The target was a bacterial avidin family protein.

Target sequence: MTTDLSGTWLGTYWHNGEPTRFEATLVQGGNGLSGRMQDDGPLGEAQVVGDIVGRKVSFSKTYIGAQSHSIDYAGTISEEGDSISGSWIIRGTRHSGNWEAKRGGDDLMQQLRRRMEQQTPVGAK

Starting minibinder sequence: SLNLAKIIEEVFREIREELKPYMRRYPELKPWIERNIEYVKELTREEFAPEAGIPISEEEFRILKRVMKEVLLGYLRKKVERGIEELKRRKARQ

All structures and binding effects described here were computed, not measured.

## Candidate 1: p.Glu47Leu

Per the predictions, p.Glu47Leu appeared to be neutral. Glu47, on the binder's second helix, lay against target Met109 and formed a salt bridge and a backbone hydrogen bond with target Arg113. Leucine kept the Met109 contact and the hydrogen bond, and exchanged the salt bridge for packing against Leu112 and Arg113. The added nonpolar contact may have roughly offset the lost charge pair. The starting design stayed in place.

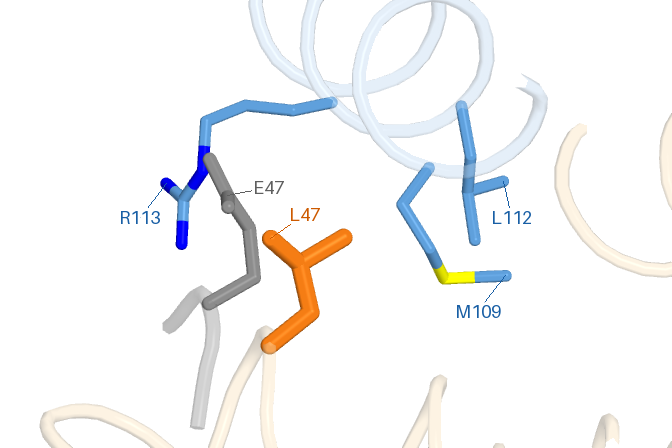
Close-up of p.Glu47Leu, with the old side chain in gray, the new one in orange, and target Met109, Leu112 and Arg113 in blue. Dashes in these pictures mark polar contacts in a single prediction; only those that persist from model to model count as bonds in the text.

## Candidate 2: p.Trp32Met

In this binder, p.Trp32Met did not appreciably alter predicted binding. The tryptophan, on helix 2, had rested against target Gln38, whereas the slimmer, more flexible methionine found no lasting partner. Elsewhere, binder Val40 gained contact with target Leu108, and binder Glu47 packed against target Arg113, which may have made up the difference. The edit was not kept.

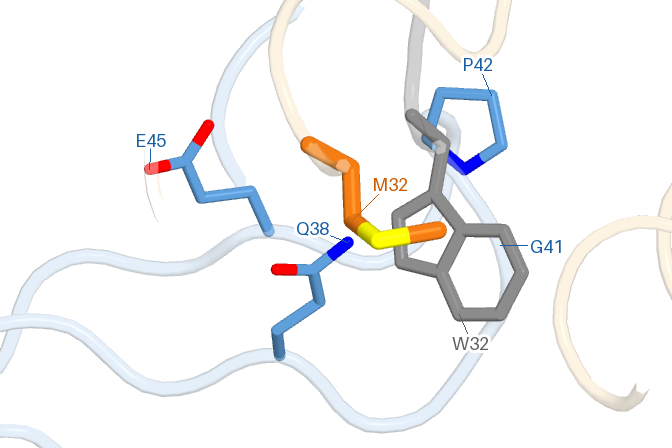
The p.Trp32Met edit beside target Gln38, Gly41, Pro42 and Glu45.

## Candidate 3: p.Arg90Glu

The predicted affinity with p.Arg90Glu roughly equalled that of the best design so far. Neither arginine nor glutamate at this helix 3 position engaged the target consistently, which probably explains why a full charge reversal mattered so little. The binder retained Arg90.

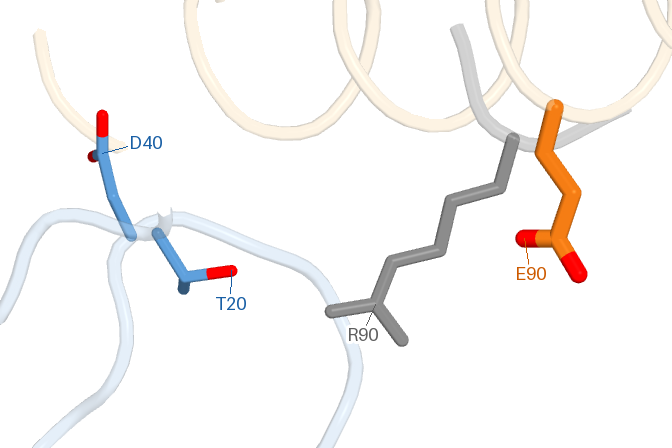
The p.Arg90Glu edit, shown with target Thr20 and Asp40.

## Candidate 4: p.Glu51Gln

Taken alone, the p.Glu51Gln variant was predicted to bind about as tightly as the best design so far. Glu51, in the loop between binder helices 2 and 3, had formed a salt bridge with target Arg113, which the uncharged glutamine only grazed. Meanwhile, binder Leu29 met target Gly41, binder Trp32 met target Asp40, and binder Glu86 hydrogen-bonded to target Thr20. Either the salt bridge was worth little or these gains compensated for it. The edit was set aside.

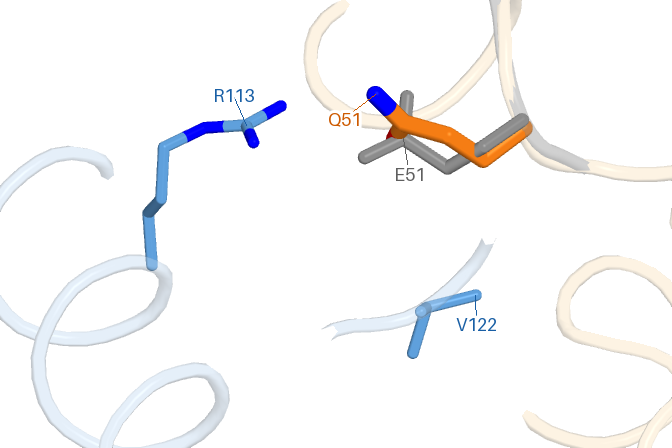
The p.Glu51Gln edit with target Arg113 and Val122, the old binder overlaid on the new pose.

## Candidate 5: p.Tyr39His

Judged against the best design so far, p.Tyr39His conferred essentially no change in modelled binding. Tyr39, on helix 2, only brushed target Thr25 and Arg36, so there was probably little to lose when the smaller histidine made no stable contact. Binder Leu29 picked up target Gly41, while binder Trp32 gained packing against target Asp40 and a hydrogen bond to the backbone of target Asp39. These brought no net benefit, and tyrosine stayed.

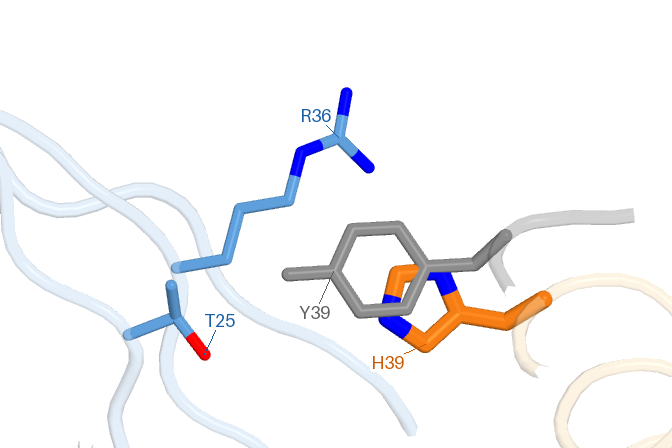
Close-up of p.Tyr39His with target Thr25 and Arg36.

## Candidate 6: p.Leu64Val

Per the predictions, p.Leu64Val appeared to make little difference. Leu64, on helix 3, spanned target Met116 and Thr120, and the shorter valine reached only Met116. Binder Leu43 also lost contact with target Met109, and binder Arg82 lost its salt bridge to target Asp40. A smaller hydrophobic residue seemed sufficient beside Met116, but it offered no advantage and was not adopted.

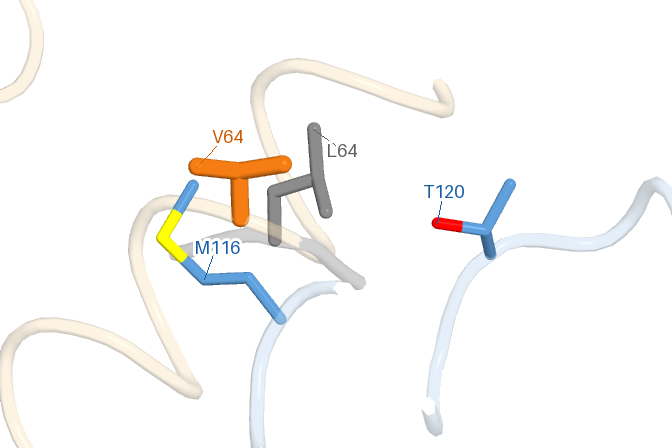
The p.Leu64Val edit beside target Met116 and Thr120.

## Candidate 7: p.Glu46His

In this binder, p.Glu46His boosted predicted binding. Glu46, on helix 2, had no settled partner on the target. Histidine hydrogen-bonded to Asp4 and Ser6, in a loop near the target's N terminus, and also packed against Ser6. A glutamate would tend to repel an aspartate, whereas an imidazole ring can donate a hydrogen bond to it, a plausible source of the gain. The improvement came even though binder Arg82 lost its salt bridge with target Asp40, along with a close like-charge approach to target Arg21. This candidate became the best design so far, and His46 was carried forward.

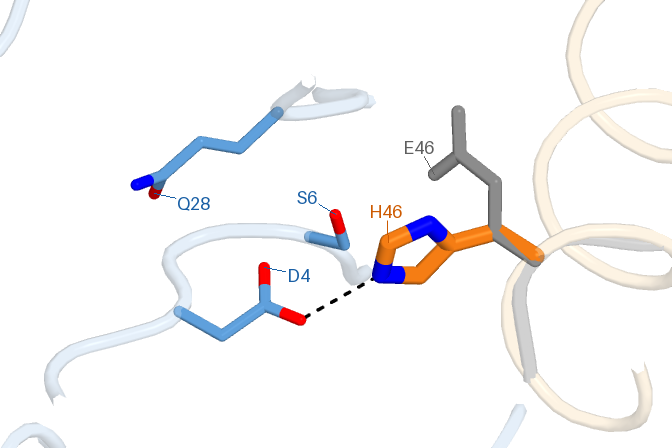
The p.Glu46His edit with target Asp4, Ser6 and Gln28, the old binder overlaid on the new pose.

## Candidate 8: p.Arg35Trp

The computed affinity with p.Arg35Trp trailed that of the best design so far. Arg35, on helix 2, had lain along target Glu45 and formed a salt bridge with it. Tryptophan instead settled against target Thr25, Arg36 and Gln38, and the binder shifted on the target. The bulky, neutral ring apparently could not replace a charge pair that may have helped position the helix. Arg35 was retained.

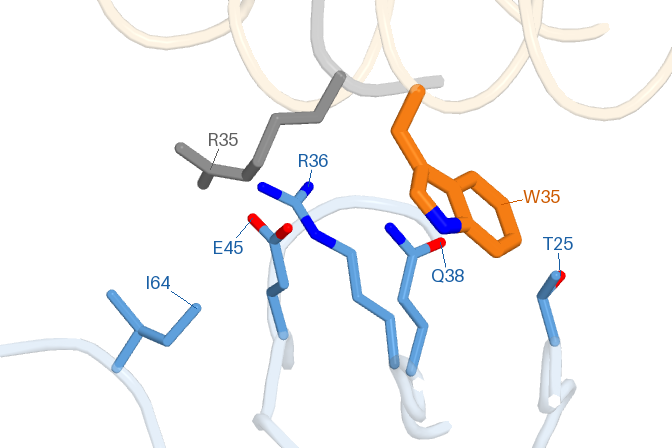
Close-up of p.Arg35Trp with target Thr25, Arg36, Gln38, Glu45 and Ile64.

## Candidate 9: p.Glu86Tyr

Taken alone, the p.Glu86Tyr variant was expected to bind about as tightly as the best design so far. Glu86, on helix 3, rested on the target loop at Gly41 and Pro42, close to the like charge of Asp40. Tyrosine preserved that packing, removed the repulsion, and both touched and hydrogen-bonded to Asp40. The contacts looked more favorable and did not explain the flat outcome. The edit was not kept.

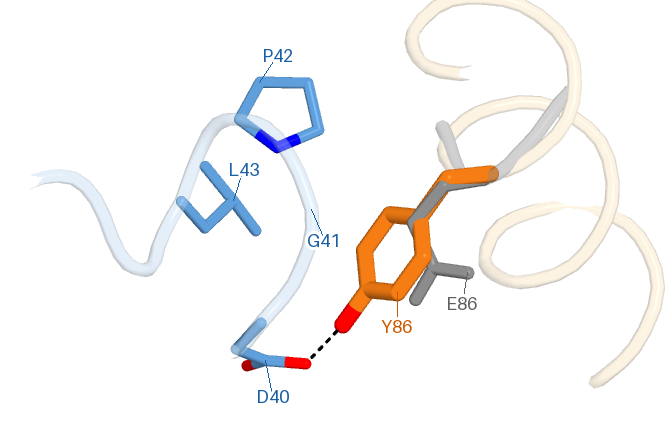
The p.Glu86Tyr edit with the target's Asp40, Gly41, Pro42 and Leu43.

## Candidate 10: p.Leu43Lys

Judged against the best design so far, p.Leu43Lys diminished predicted binding. The binder's Leu43, on helix 2, nestled among target Ser6, Gly7, Val27 and Met109. Lysine kept only Met109 from that group and formed a salt bridge with target Asp106. The pose moved: binder Thr44 gained contact with Met109, while binder Trp32 lost its hydrogen bond to target Gln38 and its packing against Gln38 and Pro42. A charged side chain probably suited this largely nonpolar site poorly, even with an acidic partner nearby. Leucine stayed.

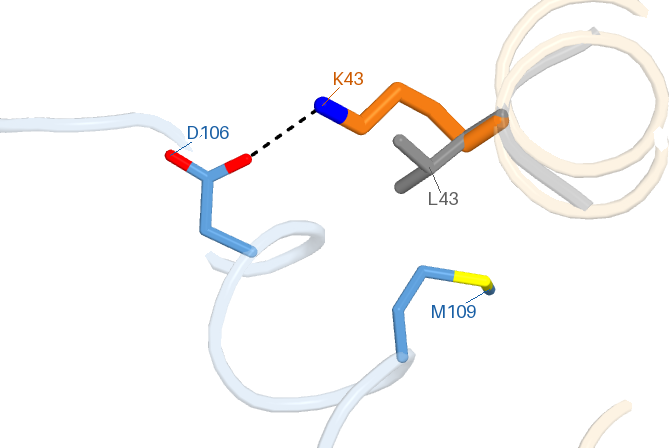
The p.Leu43Lys edit with target Asp106 and Met109, the old binder overlaid on the new pose.

## Candidate 11: p.Glu47Leu

Per the predictions, p.Glu47Leu, now made in the binder carrying His46, appeared to boost binding. As before, leucine gave up the salt bridge to target Arg113, kept the backbone hydrogen bond, and lay against Met109, Leu112 and Arg113 on the target helix. This time binder Val40 also gained contact with target Leu108, and binder Leu43 with target Thr25.

The same edit had been neutral in candidate 1, so its value depended on the neighboring residue. His46 may have seated helix 2 so that the extra hydrophobic packing paid off. The binder with His46 and Leu47 became the best design so far.

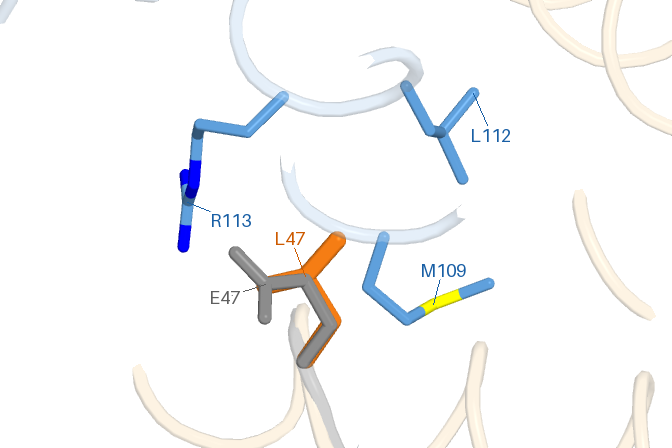
Close-up of p.Glu47Leu with target Met109, Leu112 and Arg113.

## Candidate 12: p.Tyr39Ile

In this binder, p.Tyr39Ile strengthened modelled binding. By this stage Tyr39 lay across Thr25, Gly35 and Arg36 on the target's strands and hydrogen-bonded to Arg36. Isoleucine touched only Thr25. Binder Leu64 gained contact with target Gln119, while the Val40 and Leu43 contacts acquired in candidate 11 disappeared.

These changes did not readily explain the improvement. A compact aliphatic residue may have fitted against the strands more comfortably than the ring of tyrosine or histidine, although histidine was tried only in the starting design. Ile39 was carried forward with His46 and Leu47.

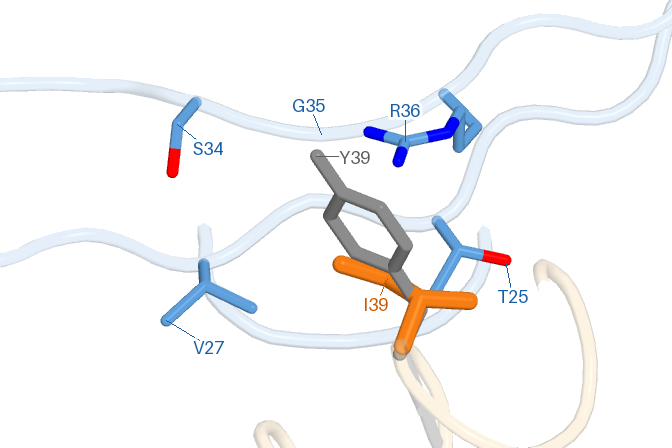
The p.Tyr39Ile edit beside target Thr25, Val27, Ser34, Gly35 and Arg36.

## Candidate 13: p.Leu43Phe

The predicted affinity with p.Leu43Phe fell far below that of the best design so far. Phenylalanine still met target Ser6, Gly7 and Met109 but lost leucine's contact with Val27, and binder His46 no longer packed against Ser6. The larger, rigid ring may have fitted the site badly and disturbed the nearby histidine. Together with the lysine result, this suggested that the position needed leucine's shape as well as its hydrophobicity. The edit was rejected.

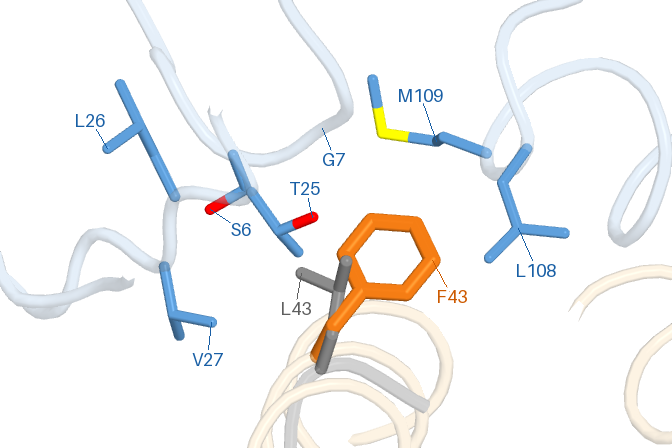
Close-up of p.Leu43Phe with target Ser6, Gly7, Thr25, Leu26, Val27, Leu108 and Met109.

## Candidate 14: p.Val71Pro

Taken alone, the p.Val71Pro variant was predicted to bind less tightly than the best design so far. Val71, within helix 3, sat against target Leu112 and Arg115, and proline kept only Arg115. Binder Ile63 and Leu64 lost contact with target Gln119, as did binder Glu86 with target Pro42. New contacts from binder Ile39 to target Val27 and from binder Tyr75 to target Thr8 did not compensate. Proline lacks the amide hydrogen used in helical hydrogen bonding, so distortion of helix 3 could account for the losses along its length. Valine stayed.

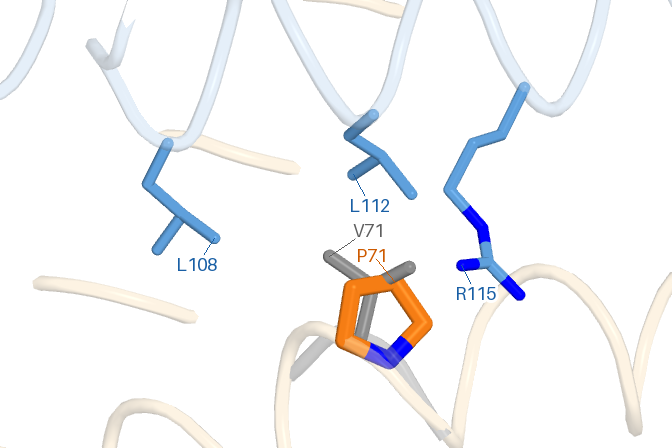
The p.Val71Pro edit beside target Leu108, Leu112 and Arg115.

## Candidate 15: p.Val67Ala

Judged against the best design so far, p.Val67Ala left computed binding about the same. Like valine, alanine at this helix 3 position touched target Arg115 and Gln119, although binder Glu86 lost contact with target Pro42. The helices probably ran close enough here for a methyl group to suffice. The edit was not carried forward.

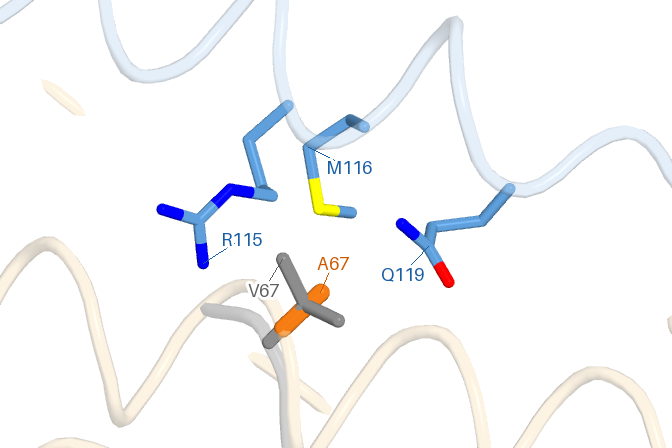
Close-up of p.Val67Ala with target Arg115, Met116 and Gln119.

## Candidate 16: p.Arg82Asn

Per the predictions, p.Arg82Asn appeared to be neutral. Arg82, on helix 3, had formed a salt bridge with target Glu23, whereas the shorter asparagine had no persistent partner. Binder Arg90 gained a salt bridge with target Asp40, while binder Leu64 and Glu86 lost contact with target Gln119 and Pro42, respectively. The new charge pair may have compensated, and binder Lys79 already paired with Glu23. Arg82 was retained.

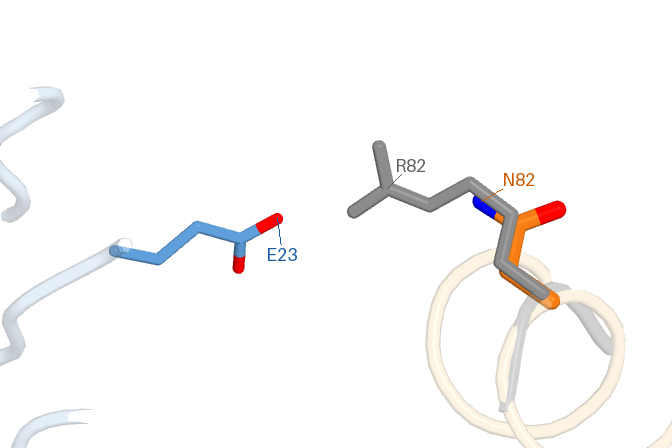
The p.Arg82Asn edit, shown with target Glu23.

## The final design

The best design overall was candidate 12, which combined p.Tyr39Ile, p.Glu46His and p.Glu47Leu. Its predicted binding was far better than that of the starting design, and its interface was modelled with confidence.

Final sequence: SLNLAKIIEEVFREIREELKPYMRRYPELKPWIERNIEIVKELTRHLFAPEAGIPISEEEFRILKRVMKEVLLGYLRKKVERGIEELKRRKARQ

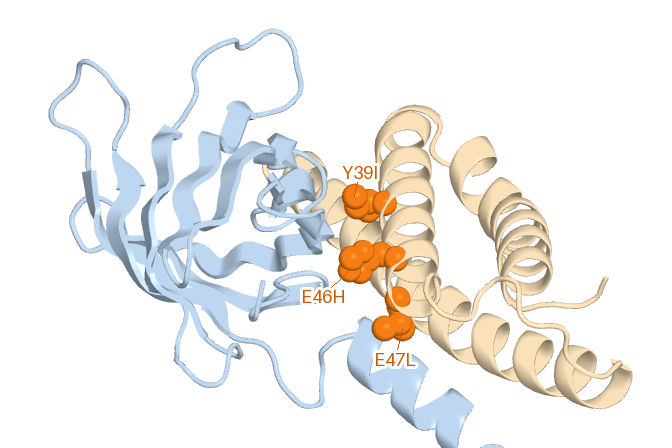
The whole final complex, with the target in pale blue, the binder in pale orange, and the side chains that differ from the start as orange spheres.

## What the target wanted from a binder

The predictions favored a hydrophobic face against the target helix bearing Leu108, Met109, Leu112 and Met116, supplied by binder Leu47, Phe48, Leu64, Met68, Val71, Leu72 and Tyr75, though several of these were never varied. On binder helix 2, they favored a compact aliphatic residue at 39, leucine at 43, and histidine at 46 to hydrogen-bond with target Asp4 and Ser6. Leucine at 47 helped only once that histidine was present.

Among the binder's charged residues, Arg35 opposite target Glu45 appeared worth keeping, while positions 51, 82, 86 and 90 tolerated the replacements tried. Smaller nonpolar residues were accepted at 32, 64 and 67 without benefit. The changes to avoid, by these predictions, were lysine and especially phenylalanine at binder position 43, tryptophan at 35, and proline within helix 3 at 71.